# Reading an antibody interface on a KOW domain protein

Let's begin with one arginine. It sits on a strand of our target, a KOW domain-containing protein from Gemmatimonadota, and offers a binder both a positive charge and a long side chain to lean against. Our binder is an antibody Fv. Whenever I speak of a structure or an effect on binding, I mean a computed prediction, not a measurement.

Here is the target: MANIDDCVPGRRARVLQTGVARVAGKTGTIVEVSRTRRPPTGPLKDRVTLDVPGHGEVAFNPADVEVLPDDA

Here is the starting design: VH: QVQLVQSGAEVKKPGSSVKVSCKASGGTSKYYSFNWVRQAPGQGLEWMGGINLVVIKANYAQKFQGRVTITADKSTSTAYMELSSLRSEDTAVYYCARTTTYIRLGETLEEVWGQGTTVTVSS VL: QSVLTQPPSASGTPGQRVTISCSGSSSDKDILSFNWYQQLPGTAPKLLIYDDDQRPSGVPDRFSGSKSGTSASLAISGLQSEDEADYYCAALYIIGAVWVFGGGIKLTVL

The two are predicted to dock like this:
């Protein structure tokens, strides 16, 4: 369950069991991050895209990933 | 103020290769991707592939897998697309586009397109 | 093998609202989001809408987008003669960073 502010492109992350099942438990590099508000006062829409080796780029909700320490 | 400047028009023979460059005049960072889109005369837009600058890793449309190579050089702010084994149906305008990949609250996506590069394949 | 279907043409009169459609197949459940592009003759495409309903800076709010299942719509209110152009949808797929363009639709302003 990542805080979106910790989701910076270049960081490593792990896919949690609540994420996409075929990549659950795998790690990847964050390659895209977006936080938008559906105008003008709607809910936040957060997205974190990981490059998961062997699976390509996969988009997630931040709640479905865990950002790893820089040296992990 | 950022401009994407593409290399000039090319006339090629069937079976040859072409390499098109796309330079961002104001520089670039890892928080972008470049995408290549072509348009044959009188036809629609066709995505060929793209490259993310965080991992410098290209992805390709299945139709072009094996014939197209997309690379980038962040130090020169330039992306490249090379298409091999050219055929007459590859005659098209080839566009590059650069798109932000890190969008924080209050920001909007920025996308800039190059002017296009005409590639003509004829015998 | 993904295909996005757009009607080949549409028309409207100045001041009216037009809606342009883009349909994926029901089996395209992996579509993450849609973009919309405007292309004037002899020019590069211009991004009008990204992530289904977001406008880049400089795009007037009379352009709006929406997504329903595997389909998307672009609405243009207060239609103007300069809106006469080709319009393309593009879909981004959840896996693989793959984009697919629709066939395009020529909008005529009468």
């Amino acid at each position: 369950m990542a805080n979106i502010d910790d989701c910076v492109p270049g960081r490593r992350a792990r896919v949690l069991q609540t994420g996409v099942a075929r990549v659950a438990g795998k790690t990847g590099t964050i390659v895209e991050v977006s936080r938008t508000r559906r105008p003008p006062t709607g809910p936040l829409k957060d997205r974190v895209t990981l490059d998961v080796p062997g699976h390509g780029e996969v988009a997630f909700n931040p709640a479905d990933v865990e950002v790893l320490p820089d040296d992990a | 103020q950022v401009q994407l400047v593409q290399s000039g028009a090319e006339v090629k023979k069937p079976g040859s290769s072409v390499k098109v460059s796309c330079k961002a005049s104001g520089g670039t960072s890892k928080y972008y991707s470049f995408n290549w889109v072509r348009q044959a005369p009188g036809q629609g837009l066709e995505w060929m592939g793209g490259i993310n600058l965080v991992v410098i890793k290209a992805n390709y449309a299945q139709k072009f897998q094996g014939r197209v190579t997309i690379t980038a050089d962040k130090s020169t702010s330039t992306a490249y697309m090379e298409l091999s084994s050219l055929r007459s149906e590859d005659t098209a305008v080839y566009y590059c586009a650069r798109t932000t990949t890190y969008i924080r609250l209050g920001e909007t996506l920025e996308e800039v397109w190059g002017q296009g590069t005409t590639v003509t394949v004829s015998s | 093998q993904s295909v996005l279907t757009q009607p080949p043409s549409a028309s409207g009169t100045p001041g009216q609202r037009v809606t342009i459609s883009c349909s994926g197949s029901s089996s395209d459940k992996d579509i993450l989001s849609f973009n919309w592009y405007q292309q004037l003759p002899g020019t590069a495409p211009k991004l009008l809408i990204y992530d289904d309903d977001q406008r880049p800076s400089g795009v007037p709010d009379r352009f709006s987008g929406s997504k329903s299942g595997t389909s998307a719509s672009l609405a243009i209110s207060g239609l103007q003669s300069e809106d006469e152009a080709d319009y393309y949808c593009a879909a981004l797929y959840i896996i693989g960073a793959v984009w697919v363009f629709g066939g395009g639709i020529k909008l005529t302003v009468l």

Numbering runs sequentially along each chain, without an antibody scheme. Binder residues carry HC or LC, for heavy or light chain, and unprefixed residues belong to the target.

Our arginine is R47, which starts out against LC L32 and paired with LC D51. Meanwhile, CDR-H3 makes backbone hydrogen bonds to V33 and R35, and CDR-H2 covers V31. We compare each mutant with the current lead, initially the starting design.

## HC V to Y at position 55

With V to Y installed at HC position 55, we expect a far inferior binder. The CDR-H2 valine rests on T29 and V31, while the tyrosine mutant cannot be placed reliably. Perhaps the ring is too bulky, but I have no trustworthy contacts to confirm that.

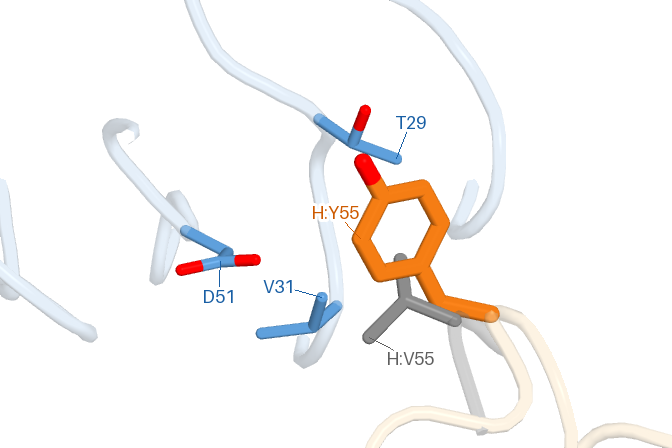
HC V to Y at position 55, with the old side chain gray, the new one orange, and target T29, V31 and D51 blue. Dashes in these pictures mark polar contacts in a single prediction; only those that persist from model to model count as bonds in the text.

## HC I to W at position 103

Under I to W at HC position 103, predicted binding is far worse. This CDR-H3 isoleucine touches S34 and makes the backbone hydrogen bonds to V33 and R35. Tryptophan keeps S34 but loses those bonds, and HC Y102 leaves V8. I infer that the large ring pushes the backbones out of alignment.

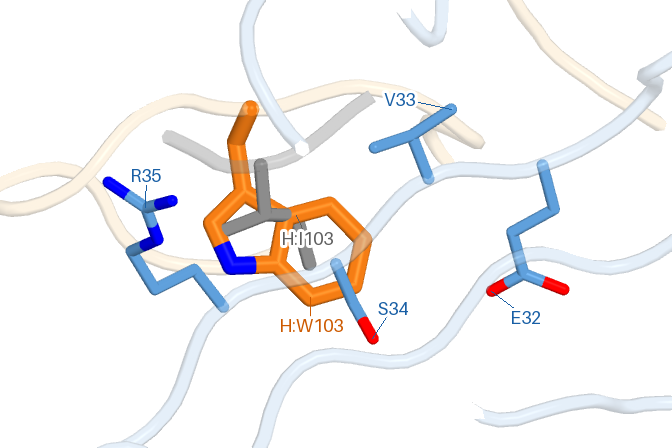
HC I to W at position 103, beside target V33, S34 and R35.

## LC S to R at position 33

Binding-wise, the mutant with S to R at LC position 33 is predicted to be essentially unchanged. Serine, in CDR-L1, only grazes R47. Arginine lies against it and forms a salt bridge with E32, but repulsion from R47 may cancel that benefit. We keep the current lead.

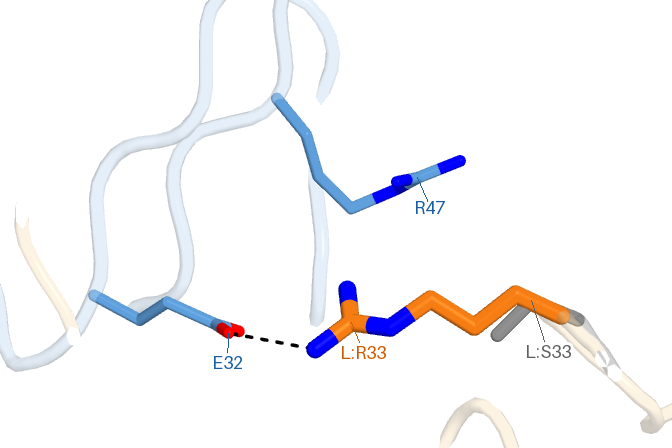
LC S to R at position 33, with target E32 and R47.

## HC R to L at position 104

The way I read the prediction, R to L at HC position 104 is a non-event for binding. Either CDR-H3 side chain merely brushes R35. Elsewhere, LC Q54 gains a hydrogen bond to the R37 backbone, while HC Y102 loses V8. The mutation is set aside.

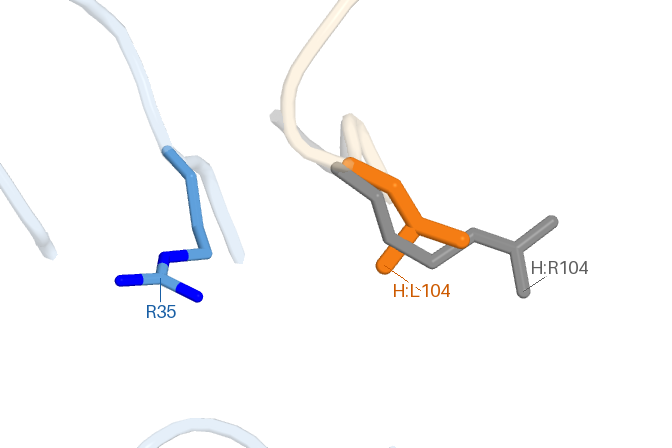
HC R to L at position 104, near target R35.

## HC N to R at position 59

For N to R at HC position 59, the computed binding outlook is likely neutral. The CDR-H2 asparagine hardly reaches E57, whereas arginine lies against it in a salt bridge. The cost of shedding water may offset that attraction. Asparagine stays.

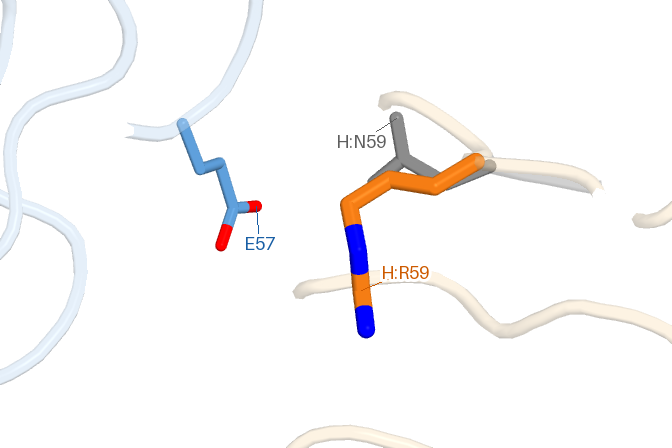
HC N to R at position 59, with target E57.

## HC V to Y at position 54

With V to Y at HC position 54, the binder is predicted to prove far inferior. This CDR-H2 valine nestles against P9 and V31, and tyrosine leaves us without a dependable bound structure. Crowding of a snug hydrophobic contact is plausible, though only an inference.

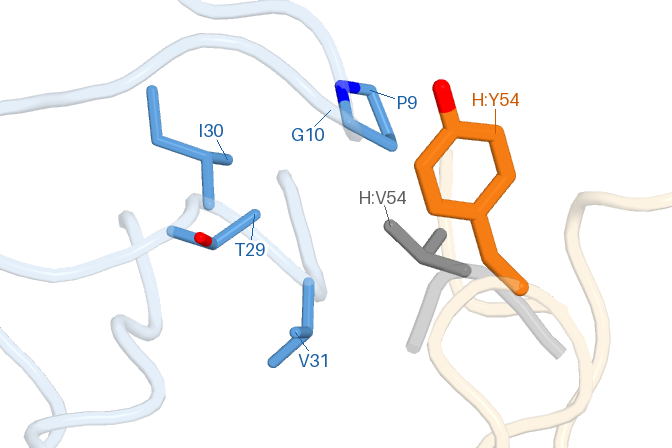
HC V to Y at position 54, among target P9, G10, T29, I30 and V31.

## HC I to G at position 56

Under I to G at HC position 56, modelled binding is practically unaffected. Neither residue makes lasting contact with the target, so this CDR-H2 side chain seems to contribute little. The current lead stands.

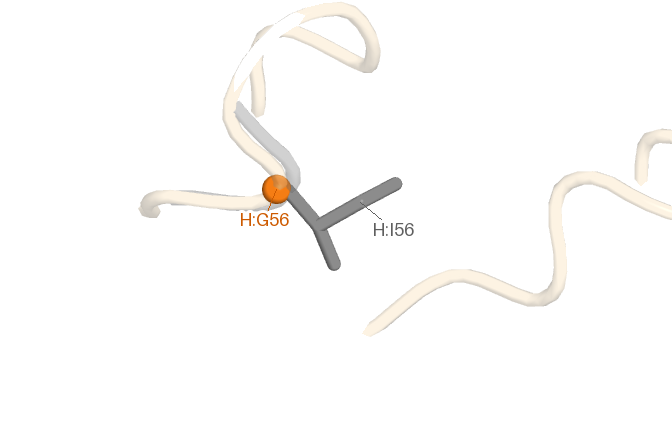
HC I to G at position 56, with no target residue close enough to draw.

## HC Y to R at position 102

In predicted binding, the mutant with Y to R at HC position 102 is impaired. The CDR-H3 tyrosine covers V8, P9 and V33, and arginine gives up V33. That nonpolar patch probably suits a broad ring better than a flexible, charged chain.

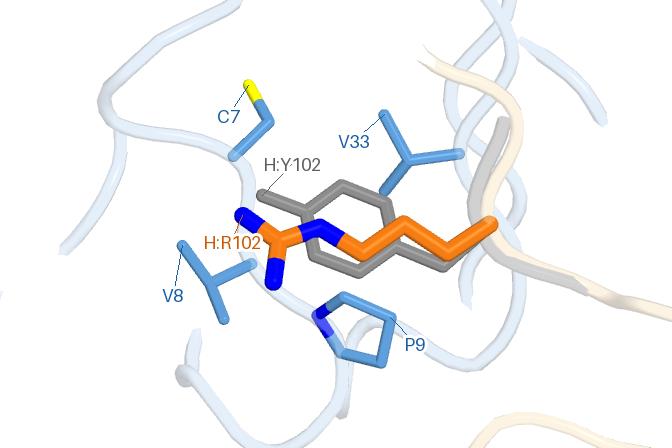
HC Y to R at position 102, beside target V8, P9 and V33.

## LC S to F at position 33

As I see it, S to F at LC position 33 is a predicted gain for binding. Where serine skims R47, phenylalanine settles against it, plausibly giving broad contact without the repulsion that arginine brings. LC D51 also gains a backbone hydrogen bond with K45, and LC D53 a salt bridge to that lysine. This mutant becomes the current lead.

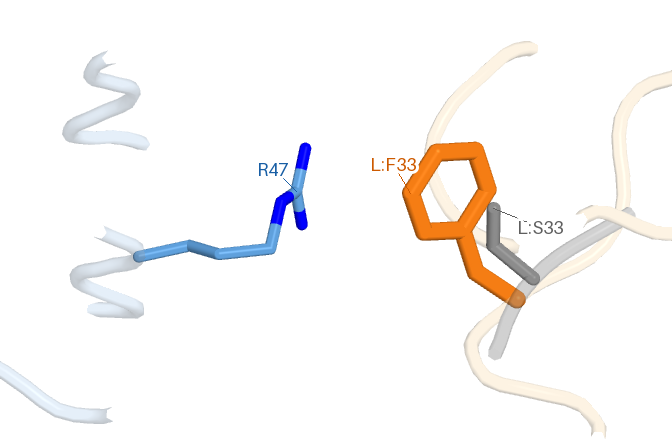
LC S to F at position 33, with target R47.

## HC I to V at position 103

For I to V at HC position 103, the predicted binding outlook is likely negative. Valine preserves the backbone bonds to V33 and R35 but loses contact with S34, and the bridge from LC D53 to K45 also goes. Recall that tryptophan keeps S34 and loses the bonds. Isoleucine seems sized to manage both, and it stays.

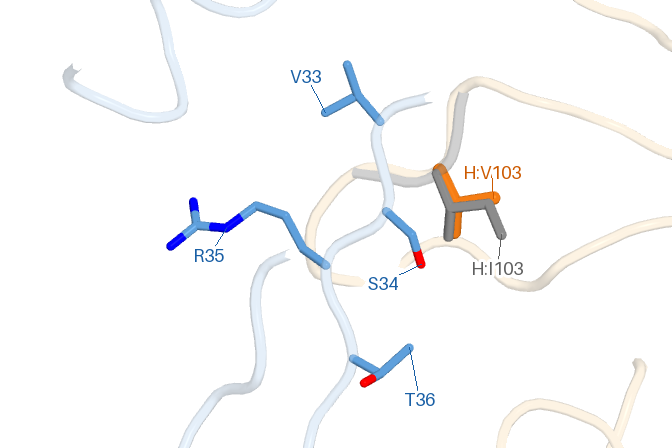
HC I to V at position 103, alongside target V33, S34, R35 and T36.

## LC Q to N at position 54

With Q to N installed at LC position 54, we expect a superior binder. The shorter CDR-L2 amide retains the hydrogen bond to the R37 backbone but comes away from T36, and LC D53 loses its salt bridge with R38. These contacts don't explain the gain. The mutation joins LC F33 in the current lead.

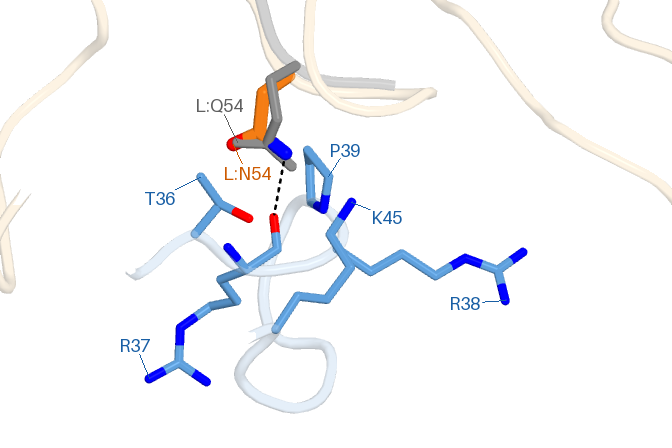
LC Q to N at position 54, near target T36, R37 and R38.

## LC L to R at position 92

Under L to R at LC position 92, computed binding is better. The CDR-L3 leucine has no consistent target partner, while arginine forms a salt bridge with E32. That pairing apparently outweighs the loss of contact between LC I95 and V58. We carry it forward with LC F33 and LC N54.

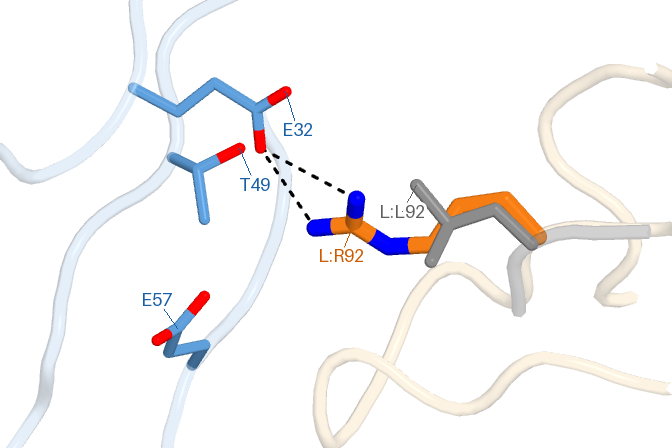
LC L to R at position 92, with target E32, T49 and E57.

## HC T to I at position 101

Binding-wise, T to I at HC position 101 leaves the prediction about unchanged. Both residues touch E32 and pair with the V33 backbone, so CDR-H3 keeps its footing. HC N52 trades its hydrogen bond to the V31 backbone for one to E57. We stay with threonine.

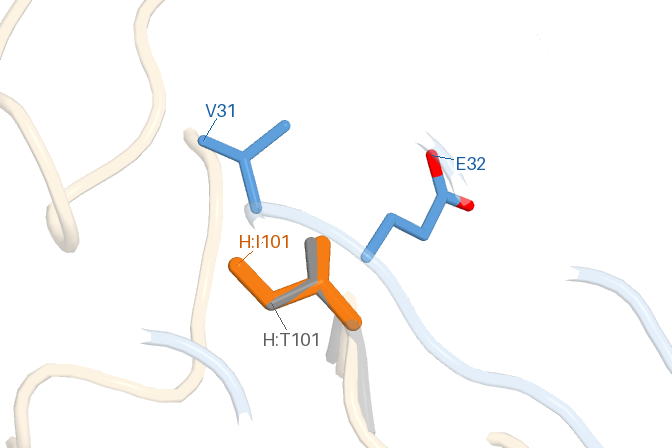
HC T to I at position 101, beside target V31 and E32.

## LC L to Q at position 32

To my eye, L to Q at LC position 32 is a non-event for predicted binding. The CDR-L1 leucine contacts R47 and A59. Glutamine keeps only R47, but LC I94 picks up A59, which may compensate. The current lead keeps leucine.

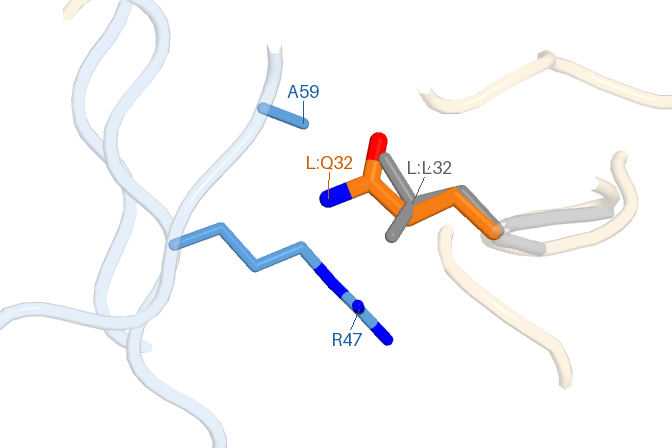
LC L to Q at position 32, with target R47 and A59.

## LC I to V at position 94

For I to V at LC position 94, the modelled binding outlook is likely neutral. This CDR-L3 residue pairs with A59 through a backbone hydrogen bond, which survives trimming the side chain. We don't adopt the mutation.

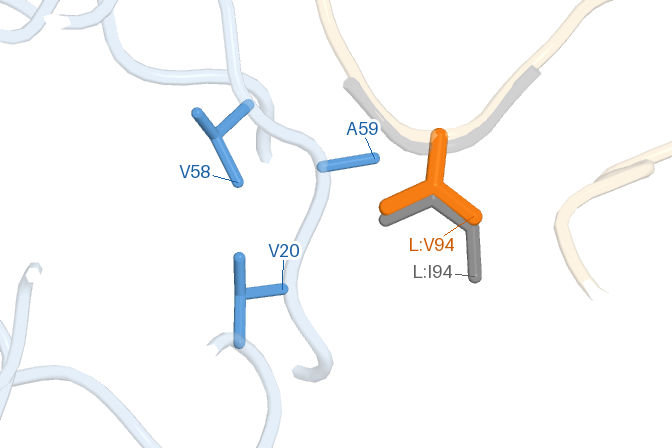
LC I to V at position 94, near target V20, V58 and A59.

## LC F to G at position 33

With F to G at LC position 33, the binder is expected to prove inferior. Removing the ring removes its contact with R47, and LC D53 loses touch with P39. A new backbone hydrogen bond between LC L32 and R47 apparently cannot make up the difference. Phenylalanine remains.

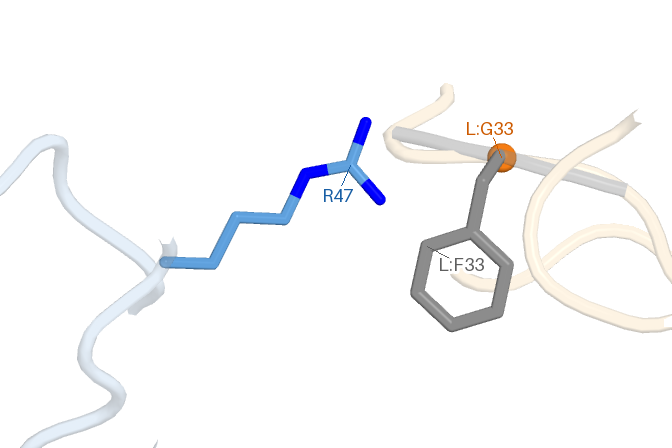
LC F to G at position 33, with target R47.

## LC F33, LC N54 and LC R92 together

The best design overall carries three LC mutations: S to F at position 33, Q to N at position 54 and L to R at position 92. It is predicted to bind far better than the starting design, and its interface is modelled with confidence.

Here is its sequence: VH: QVQLVQSGAEVKKPGSSVKVSCKASGGTSKYYSFNWVRQAPGQGLEWMGGINLVVIKANYAQKFQGRVTITADKSTSTAYMELSSLRSEDTAVYYCARTTTYIRLGETLEEVWGQGTTVTVSS VL: QSVLTQPPSASGTPGQRVTISCSGSSSDKDILFFNWYQQLPGTAPKLLIYDDDNRPSGVPDRFSGSKSGTSASLAISGLQSEDEADYYCAARYIIGAVWVFGGGIKLTVL

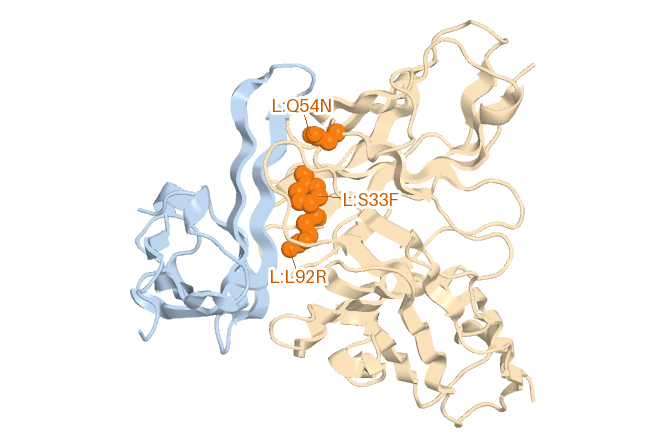
The whole final complex, with the target pale blue, the binder pale orange and the side chains that differ from the start as orange spheres.

## What this target wants from a binder

So what do the predictions favor? First comes backbone pairing along the target's strands: HC T101 and HC I103 with V33 and R35, and LC I94 and LC G96 with A59 and E57.

On the LC, they favor an aromatic ring at position 33 against R47, arginine at position 92 opposite E32, and asparagine at position 54 by the R37 backbone, with acidic CDR-L2 residues facing K45 and R47. A new salt bridge alone is no guarantee, since arginine at LC position 33 or HC position 59 brings no clear predicted gain.

On the HC, they favor compact valines at positions 54 and 55 over V31, tyrosine at position 102 across V8, P9 and V33, and isoleucine at position 103 against S34. HC positions 56, 101 and 104 and LC positions 32 and 94 tolerate the mutations tried. The changes to avoid, on these predictions, are bulky rings at HC positions 54, 55 and 103, arginine at HC position 102, and trimming the side chains that rest on S34 at HC position 103 and on R47 at LC position 33.